An arginine projecting from a helix of L-rhamnose mutarotase is the landmark of the site this antibody Fv addresses. Small nonpolar residues line the helix beside it, and nearby loops carry both positive and negative charges.

Target sequence: MRVALHTKVRADRVAEYEAAHREVPAELTAAIRAAGASSWTIWRSGTDLFHVLECEDYARLLAELEQLPVNVAWQARMAESLDVVHDYSGAGADAGLPLVWELP

Starting antibody: VH: QVQLVQSGAEVKKPGASVKVSCKGSGYDFFAYRIHWVRQAPGQRLEWIGEIFPYFKDEKYNQKFKGRVTLTVDISASTAYMELSSLRSEDTAVYYCARRNYYKYGPLDIWGQGTLVTVSS VL: DVVMTQSPLSLPVTPGEPASISCRSSQSLQSSNGNNYLNWYLQKPGQSPQLLIYGASNRASGVPDRFSGSGSGTDFTLKISRVEAEDVGVYYCMQSDYDPFTFGQGTKVEIK

All structures and binding outcomes here come from computation, and none has been measured. HC and LC mark the antibody's heavy and light chains, and residues without either label belong to the target. Numbering runs sequentially along each chain. Each variant is compared with the parent, the best design so far, and its replacements carry forward only if it becomes the new parent.

## HC Arg33 to Lys

HC Arg33, in CDR-H1, forms a salt bridge with Glu80. If Lys is engineered in here, the target is predicted to find the antibody a looser partner. The lysine still pairs with Glu80, and LC Asn35 gains a hydrogen bond to the Asp83 backbone. Charge alone therefore seems insufficient, and arginine's reach or broad hydrogen-bonding tip may matter.

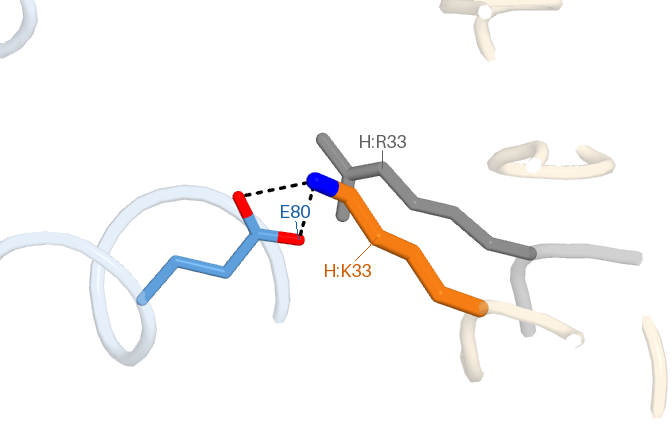
HC Arg33 to Lys beside Glu80, with the old side chain gray, the new one orange and the target blue. Each close-up shows one of several predicted models, with close polar atoms joined by dashes; the description keeps to bonds found in a majority of the models.

## HC Asp57 to Trp

HC Asp57, in CDR-H2, makes a salt bridge with the helix arginine, Arg77. When you put Trp in its place, predicted affinity falls sharply. No reliable bound structure emerges, but trading a counter-charge for a bulky ring is a plausible cause.

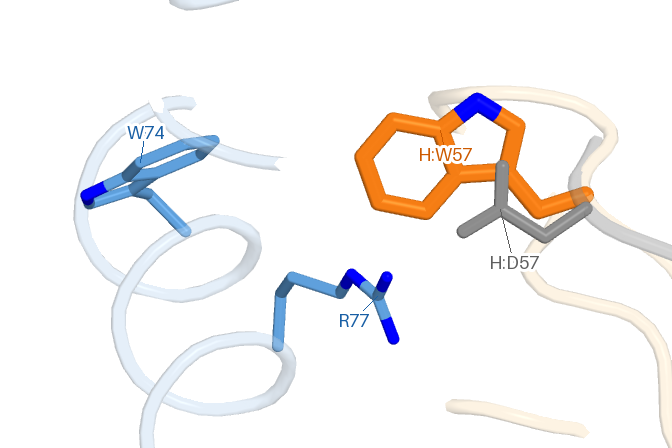
HC Asp57 to Trp near Trp74 and Arg77.

## HC Asp57 to Leu

Leucine is closer in size to the aspartate that pairs with Arg77, though nonpolar. Introducing it is expected to lower binding. The antibody's placement is again uncertain. The penalty is smaller than with tryptophan, yet it suggests that bulk is not the whole problem.

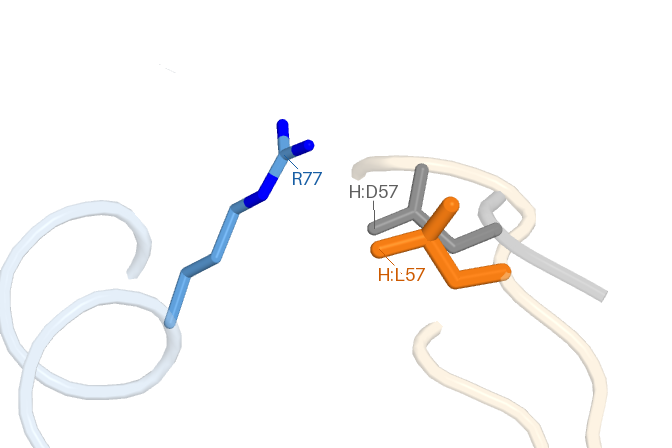
HC Asp57 to Leu beside Arg77.

## HC Arg33 to Tyr, HC Tyr104 to Pro

HC Arg33 pairs with Glu80, while HC Tyr104, in CDR-H3, has no lasting target contact. What Tyr and Pro at these positions produce is much weaker modelled binding. The complex is too uncertain to interpret. Either the missing positive charge or a loop reshaped by proline could be responsible.

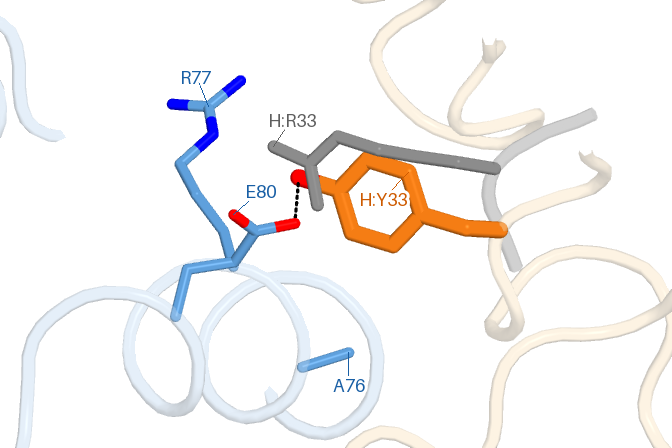
HC Arg33 to Tyr with Ala76, Arg77 and Glu80.

## HC Phe30 to Leu, HC Tyr54 to Met

HC Phe30 rests against Pro69 and Val72, and HC Tyr54 covers Val70 and Ala73 while hydrogen bonding to Glu27. As long as both replacements are included, the antibody is predicted to fall far short of the parent. It finds no well-defined position. Flat rings may cover this stretch of helix better than aliphatic chains, though the two effects cannot be separated.

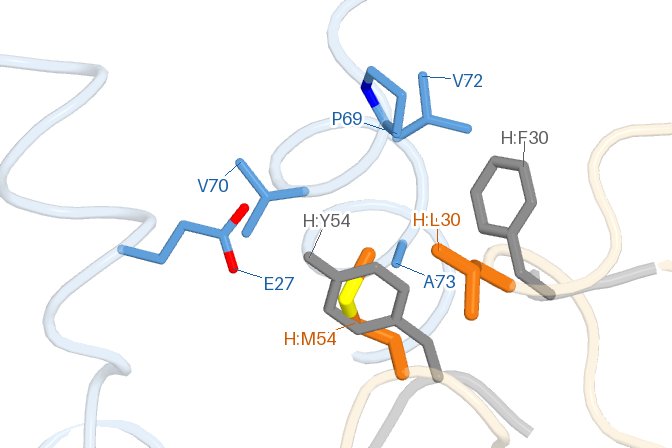
HC Phe30 to Leu and HC Tyr54 to Met with Glu27, Pro69, Val70, Val72 and Ala73.

## HC Asp57 to Asn

Asparagine keeps the shape of the aspartate facing Arg77 but is neutral. If it is engineered in, the target is expected to find the antibody a far looser partner. There is no dependable structure to inspect, but so conservative a replacement points to the negative charge as the important feature.

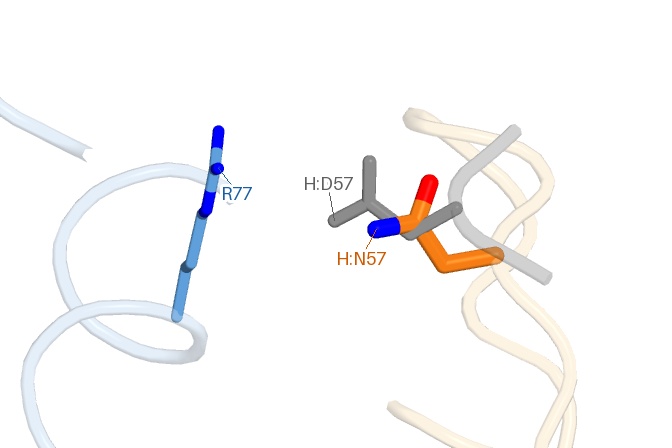
HC Asp57 to Asn beside Arg77.

## HC Phe55 to Met, LC Ser32 to Ile

HC Phe55 nestles among Pro25, Ala73, Trp74 and Arg77, whereas LC Ser32, in CDR-L1, only grazes Ala11 and Asp83. When you put in Met and Ile, computed affinity falls steeply. The new contacts cannot be assigned. Losing a well-seated ring is a likely cause, but isoleucine near an acidic residue may contribute.

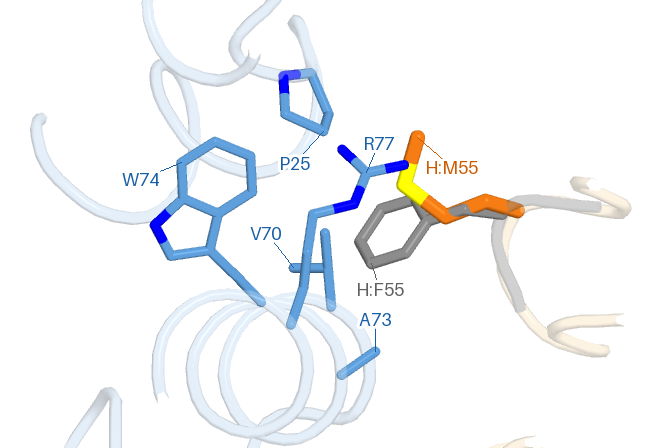
HC Phe55 to Met, overlaid on the parent's pose, with Pro25, Val70, Ala73, Trp74 and Arg77.

## LC Ser32 to Asp, LC Asn33 to Ser

LC Ser32 lies at the fringe of the interface, and LC Asn33 leans on Asp83 and hydrogen bonds to it. Introducing Asp and Ser together is predicted to raise binding, and this variant becomes the parent.

LC Asp32 hydrogen bonds to Thr47, LC Ser33 keeps the bond to Asp83, and LC Asn35 reaches the Asp83 backbone. Against that, HC Tyr54 loses its bond to Glu27, and like charges approach: HC Lys59 nears Arg13, and HC Arg99 nears Arg10. A better polar fit for CDR-L1 probably outweighs these costs, although neither replacement can be credited alone.

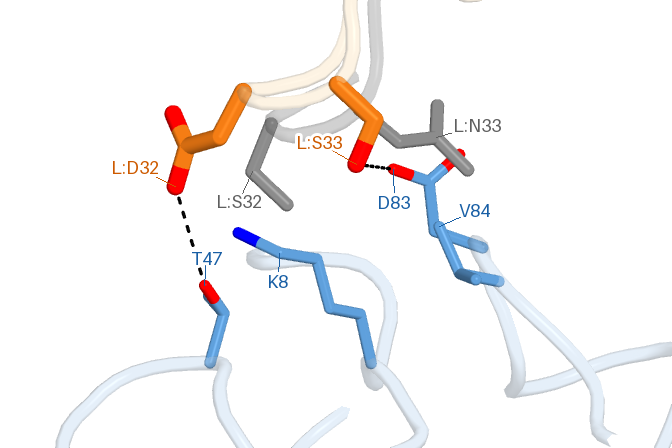
LC Ser32 to Asp and LC Asn33 to Ser, with the earlier antibody overlaid on the new pose, near Lys8, Thr47, Asp83 and Val84.

## HC Phe30 to Tyr, LC Asp97 to Phe

HC Phe30 now touches Pro69, Val72 and Ala73. LC Asp97, in CDR-L3, forms a salt bridge with Arg10 and bonds through its backbone to Arg13. What the two replacements produce is tighter predicted binding, so both pass into the parent.

HC Tyr30 keeps the same neighbours. LC Phe97 lies against Arg10 and hydrogen bonds to it through its own backbone. HC Arg99 no longer crowds Arg10, while LC Tyr37 loses its packing there and HC Lys59 loses a salt bridge with Glu16. An aromatic face can be a good partner for arginine, which may explain part of the shared gain.

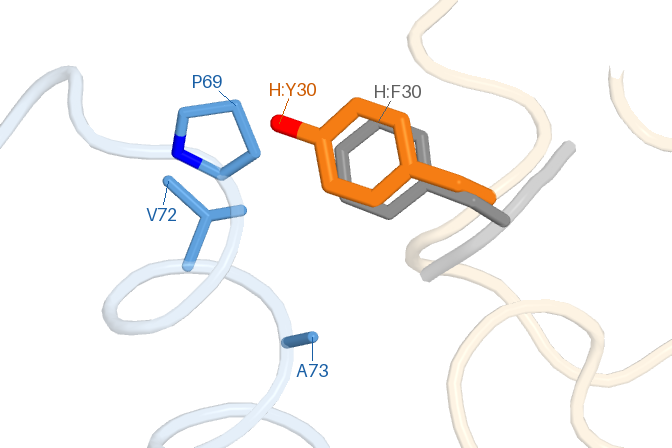
HC Phe30 to Tyr with Pro69, Val72 and Ala73.

## HC Asp57 to Thr, HC Arg99 to Trp

Both old residues form salt bridges, HC Asp57 with Arg77 and HC Arg99, in CDR-H3, with Glu80. As long as Thr and Trp are included, the antibody is expected to underperform the parent. HC Thr57 makes no stable contact, while HC Trp99 touches and hydrogen bonds to Glu80. HC Ala31 meets Val72 and LC Tyr37 bonds to Asp83, but HC Tyr101 leaves Ala76. The new contacts apparently do not repay the lost charge pairs.

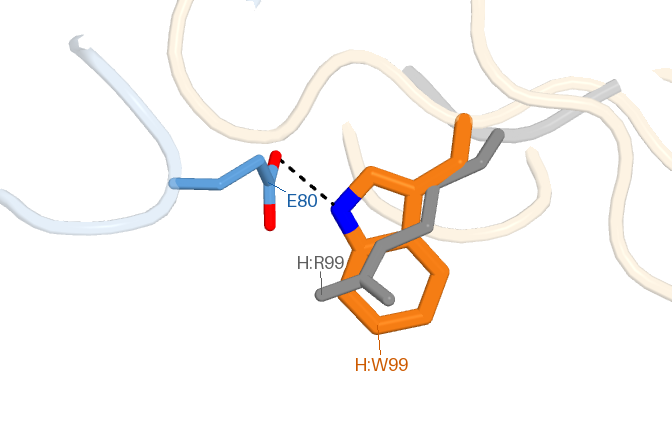
HC Arg99 to Trp beside Glu80.

## HC Tyr54 to Trp, HC Asp57 to Ser

HC Tyr54 sits on Val70 and Ala73, and HC Asp57 pairs with Arg77. If Trp and Ser are engineered in, the target is predicted to find the antibody a much looser partner. The binding geometry is unresolved. Loss of the aspartate could suffice, so this says little about the larger ring.

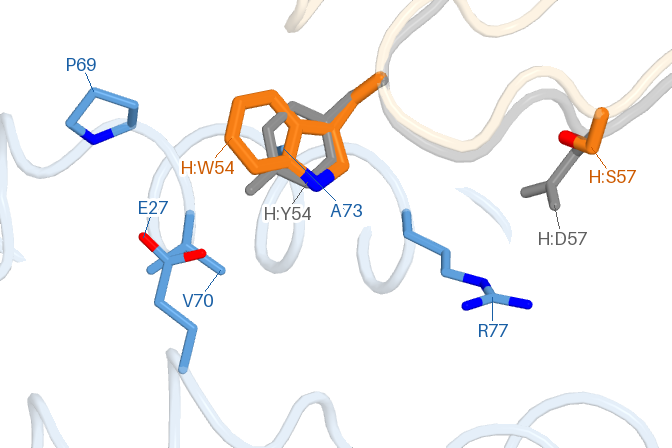
HC Tyr54 to Trp and HC Asp57 to Ser with Glu27, Pro69, Val70, Ala73 and Arg77.

## HC Tyr101 to Phe, LC Phe97 to Asn

HC Tyr101 contacts Ala76 and Ala79, and LC Phe97 lies along Arg10. When you put in Phe and Asn, modelled affinity falls. HC Phe101 retains only Ala76, and LC Asn97 hydrogen bonds to Arg10 without covering it. HC Lys59 regains Glu16 and LC Tyr37 returns to Arg10, but HC Arg99 again approaches that like charge. Reduced packing at either replaced position, or the renewed repulsion, may explain the decline.

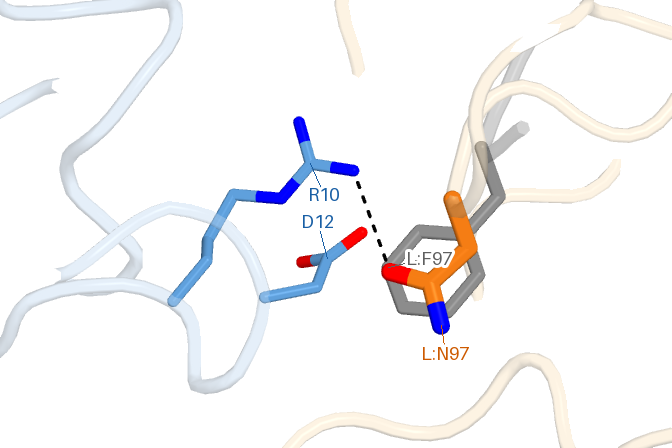
LC Phe97 to Asn near Arg10 and Asp12.

## HC Tyr54 to Arg, HC Asp57 to Thr

This variant replaces the ring over Val70 and Ala73 along with the acid facing Arg77. Introducing the pair is predicted to lower binding greatly. No trustworthy arrangement results. CDR-H2 becomes more positive, which probably suits neither Arg77 nor the nonpolar patch beside it.

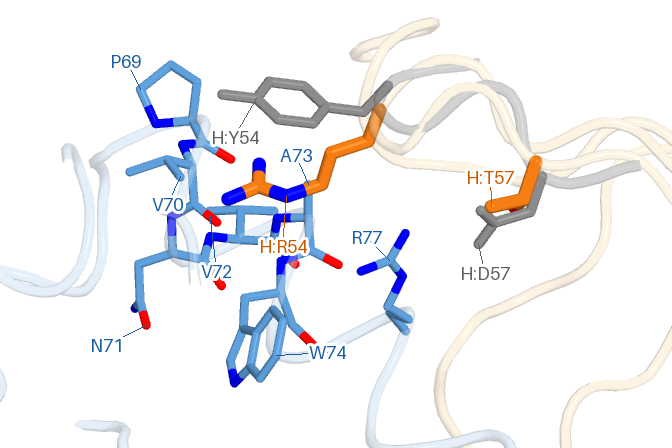
HC Tyr54 to Arg and HC Asp57 to Thr, overlaid on the parent's pose, with Pro69 through Trp74 and Arg77.

## HC Asp57 to Lys, LC Phe97 to Trp

Each old residue engages an arginine: HC Asp57 meets Arg77, and LC Phe97 meets Arg10. What Lys and Trp produce is far weaker computed binding. The contacts are unclear, but repulsion between the lysine and Arg77 is a likely cause and would mask any effect of the tryptophan.

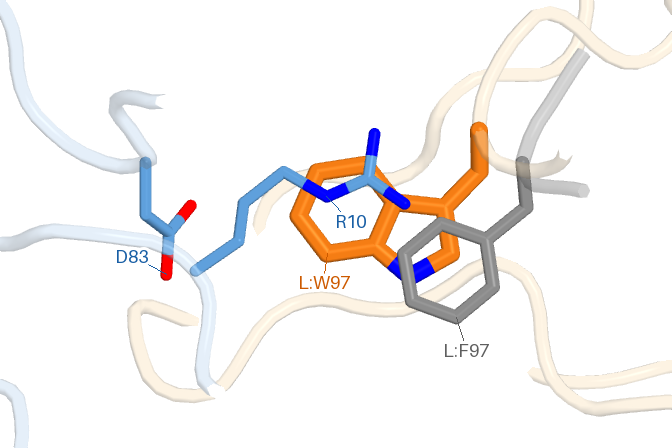
LC Phe97 to Trp near Arg10 and Asp83.

## LC Ser33 to Leu, LC Tyr37 to Asp

LC Ser33 hydrogen bonds to Asp83 through both backbone and side chain, while LC Tyr37 only brushes Arg10, Leu82 and Asp83. As long as Leu and Asp are included, the antibody is predicted to trail the parent by a wide margin.

LC Asp37 gains a salt bridge with Arg10, and HC Tyr54 recovers its bond to Glu27. However, LC Leu33 merely rests on Asp83, and LC Asn35 loses its bond to that residue's backbone. The hydrogen bonds around Asp83 appear to be worth more than the new charge pair.

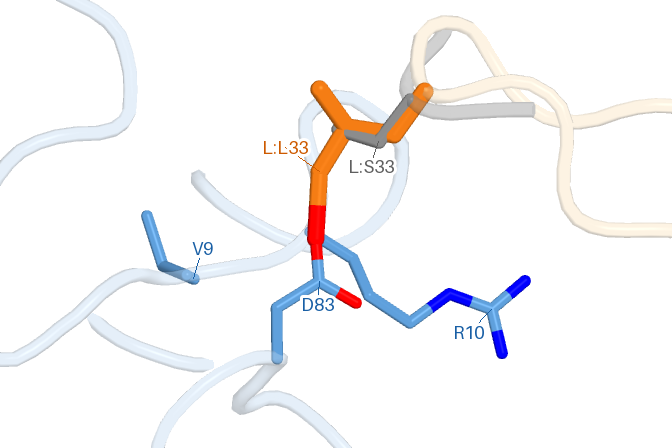
LC Ser33 to Leu, with the parent overlaid on the new pose, near Val9, Arg10 and Asp83.

## HC Ala31 to Pro

HC Ala31, in CDR-H1, makes only glancing contact with Val72 and Ala76. If Pro is engineered in, the target is expected to find the antibody a tighter partner, and the replacement is kept. The proline settles against Val72. It probably adds nonpolar contact and may also steady the loop.

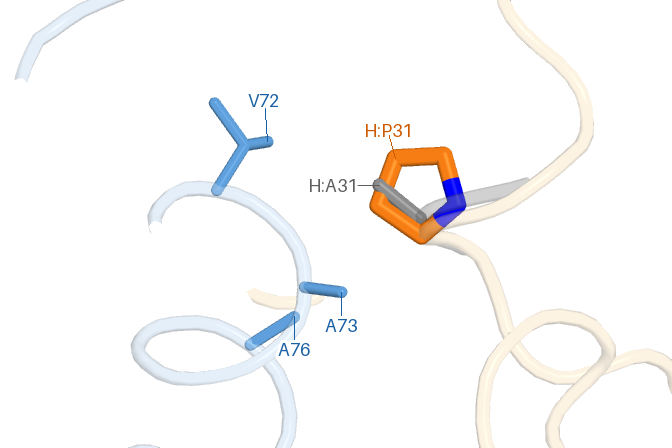
HC Ala31 to Pro with Val72, Ala73 and Ala76.

## What the predictions favor

The best design carries HC Phe30 to Tyr, HC Ala31 to Pro, LC Ser32 to Asp, LC Asn33 to Ser and LC Asp97 to Phe. It is predicted to bind far better than the starting antibody, with a confidently modelled interface.

Final antibody: VH: QVQLVQSGAEVKKPGASVKVSCKGSGYDFYPYRIHWVRQAPGQRLEWIGEIFPYFKDEKYNQKFKGRVTLTVDISASTAYMELSSLRSEDTAVYYCARRNYYKYGPLDIWGQGTLVTVSS VL: DVVMTQSPLSLPVTPGEPASISCRSSQSLQSDSGNNYLNWYLQKPGQSPQLLIYGASNRASGVPDRFSGSGSGTDFTLKISRVEAEDVGVYYCMQSFYDPFTFGQGTKVEIK

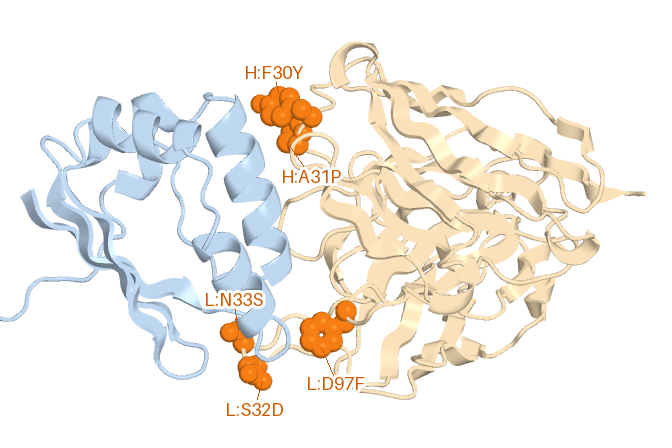
The whole final complex, with the target pale blue, the antibody pale orange and the replaced side chains as orange spheres.

Along the target helix, the predictions favor rings. HC Tyr30, HC Phe52, HC Tyr54, HC Phe55 and HC Tyr101 cover the surface from Pro69 to Arg77, and HC Pro31, the only improvement tested alone, adds contact with Val72. The helix's charged residues call for complementary partners: HC Asp57 for Arg77, and HC Arg33 and HC Arg99 around Glu80. In the final model, HC Arg99 and HC Lys59 form the salt bridges to Glu80, while HC Arg33 rests against it and bonds to the Ala76 backbone.

At the target's loops, the predictions favor small polar side chains in CDR-L1, where LC Ser31, LC Ser33, LC Asn35 and the backbone of LC Asp32 all hydrogen bond to Asp83. They also favor phenylalanine at LC 97 against Arg10, although that evidence comes from paired replacements.

Above all, they argue against replacing HC Asp57, since every variant lacking it fares worse. They also disfavor replacing HC Arg33 and, less directly, exchanging the helix-facing aromatics for flexible chains or putting greasy residues beside Asp83.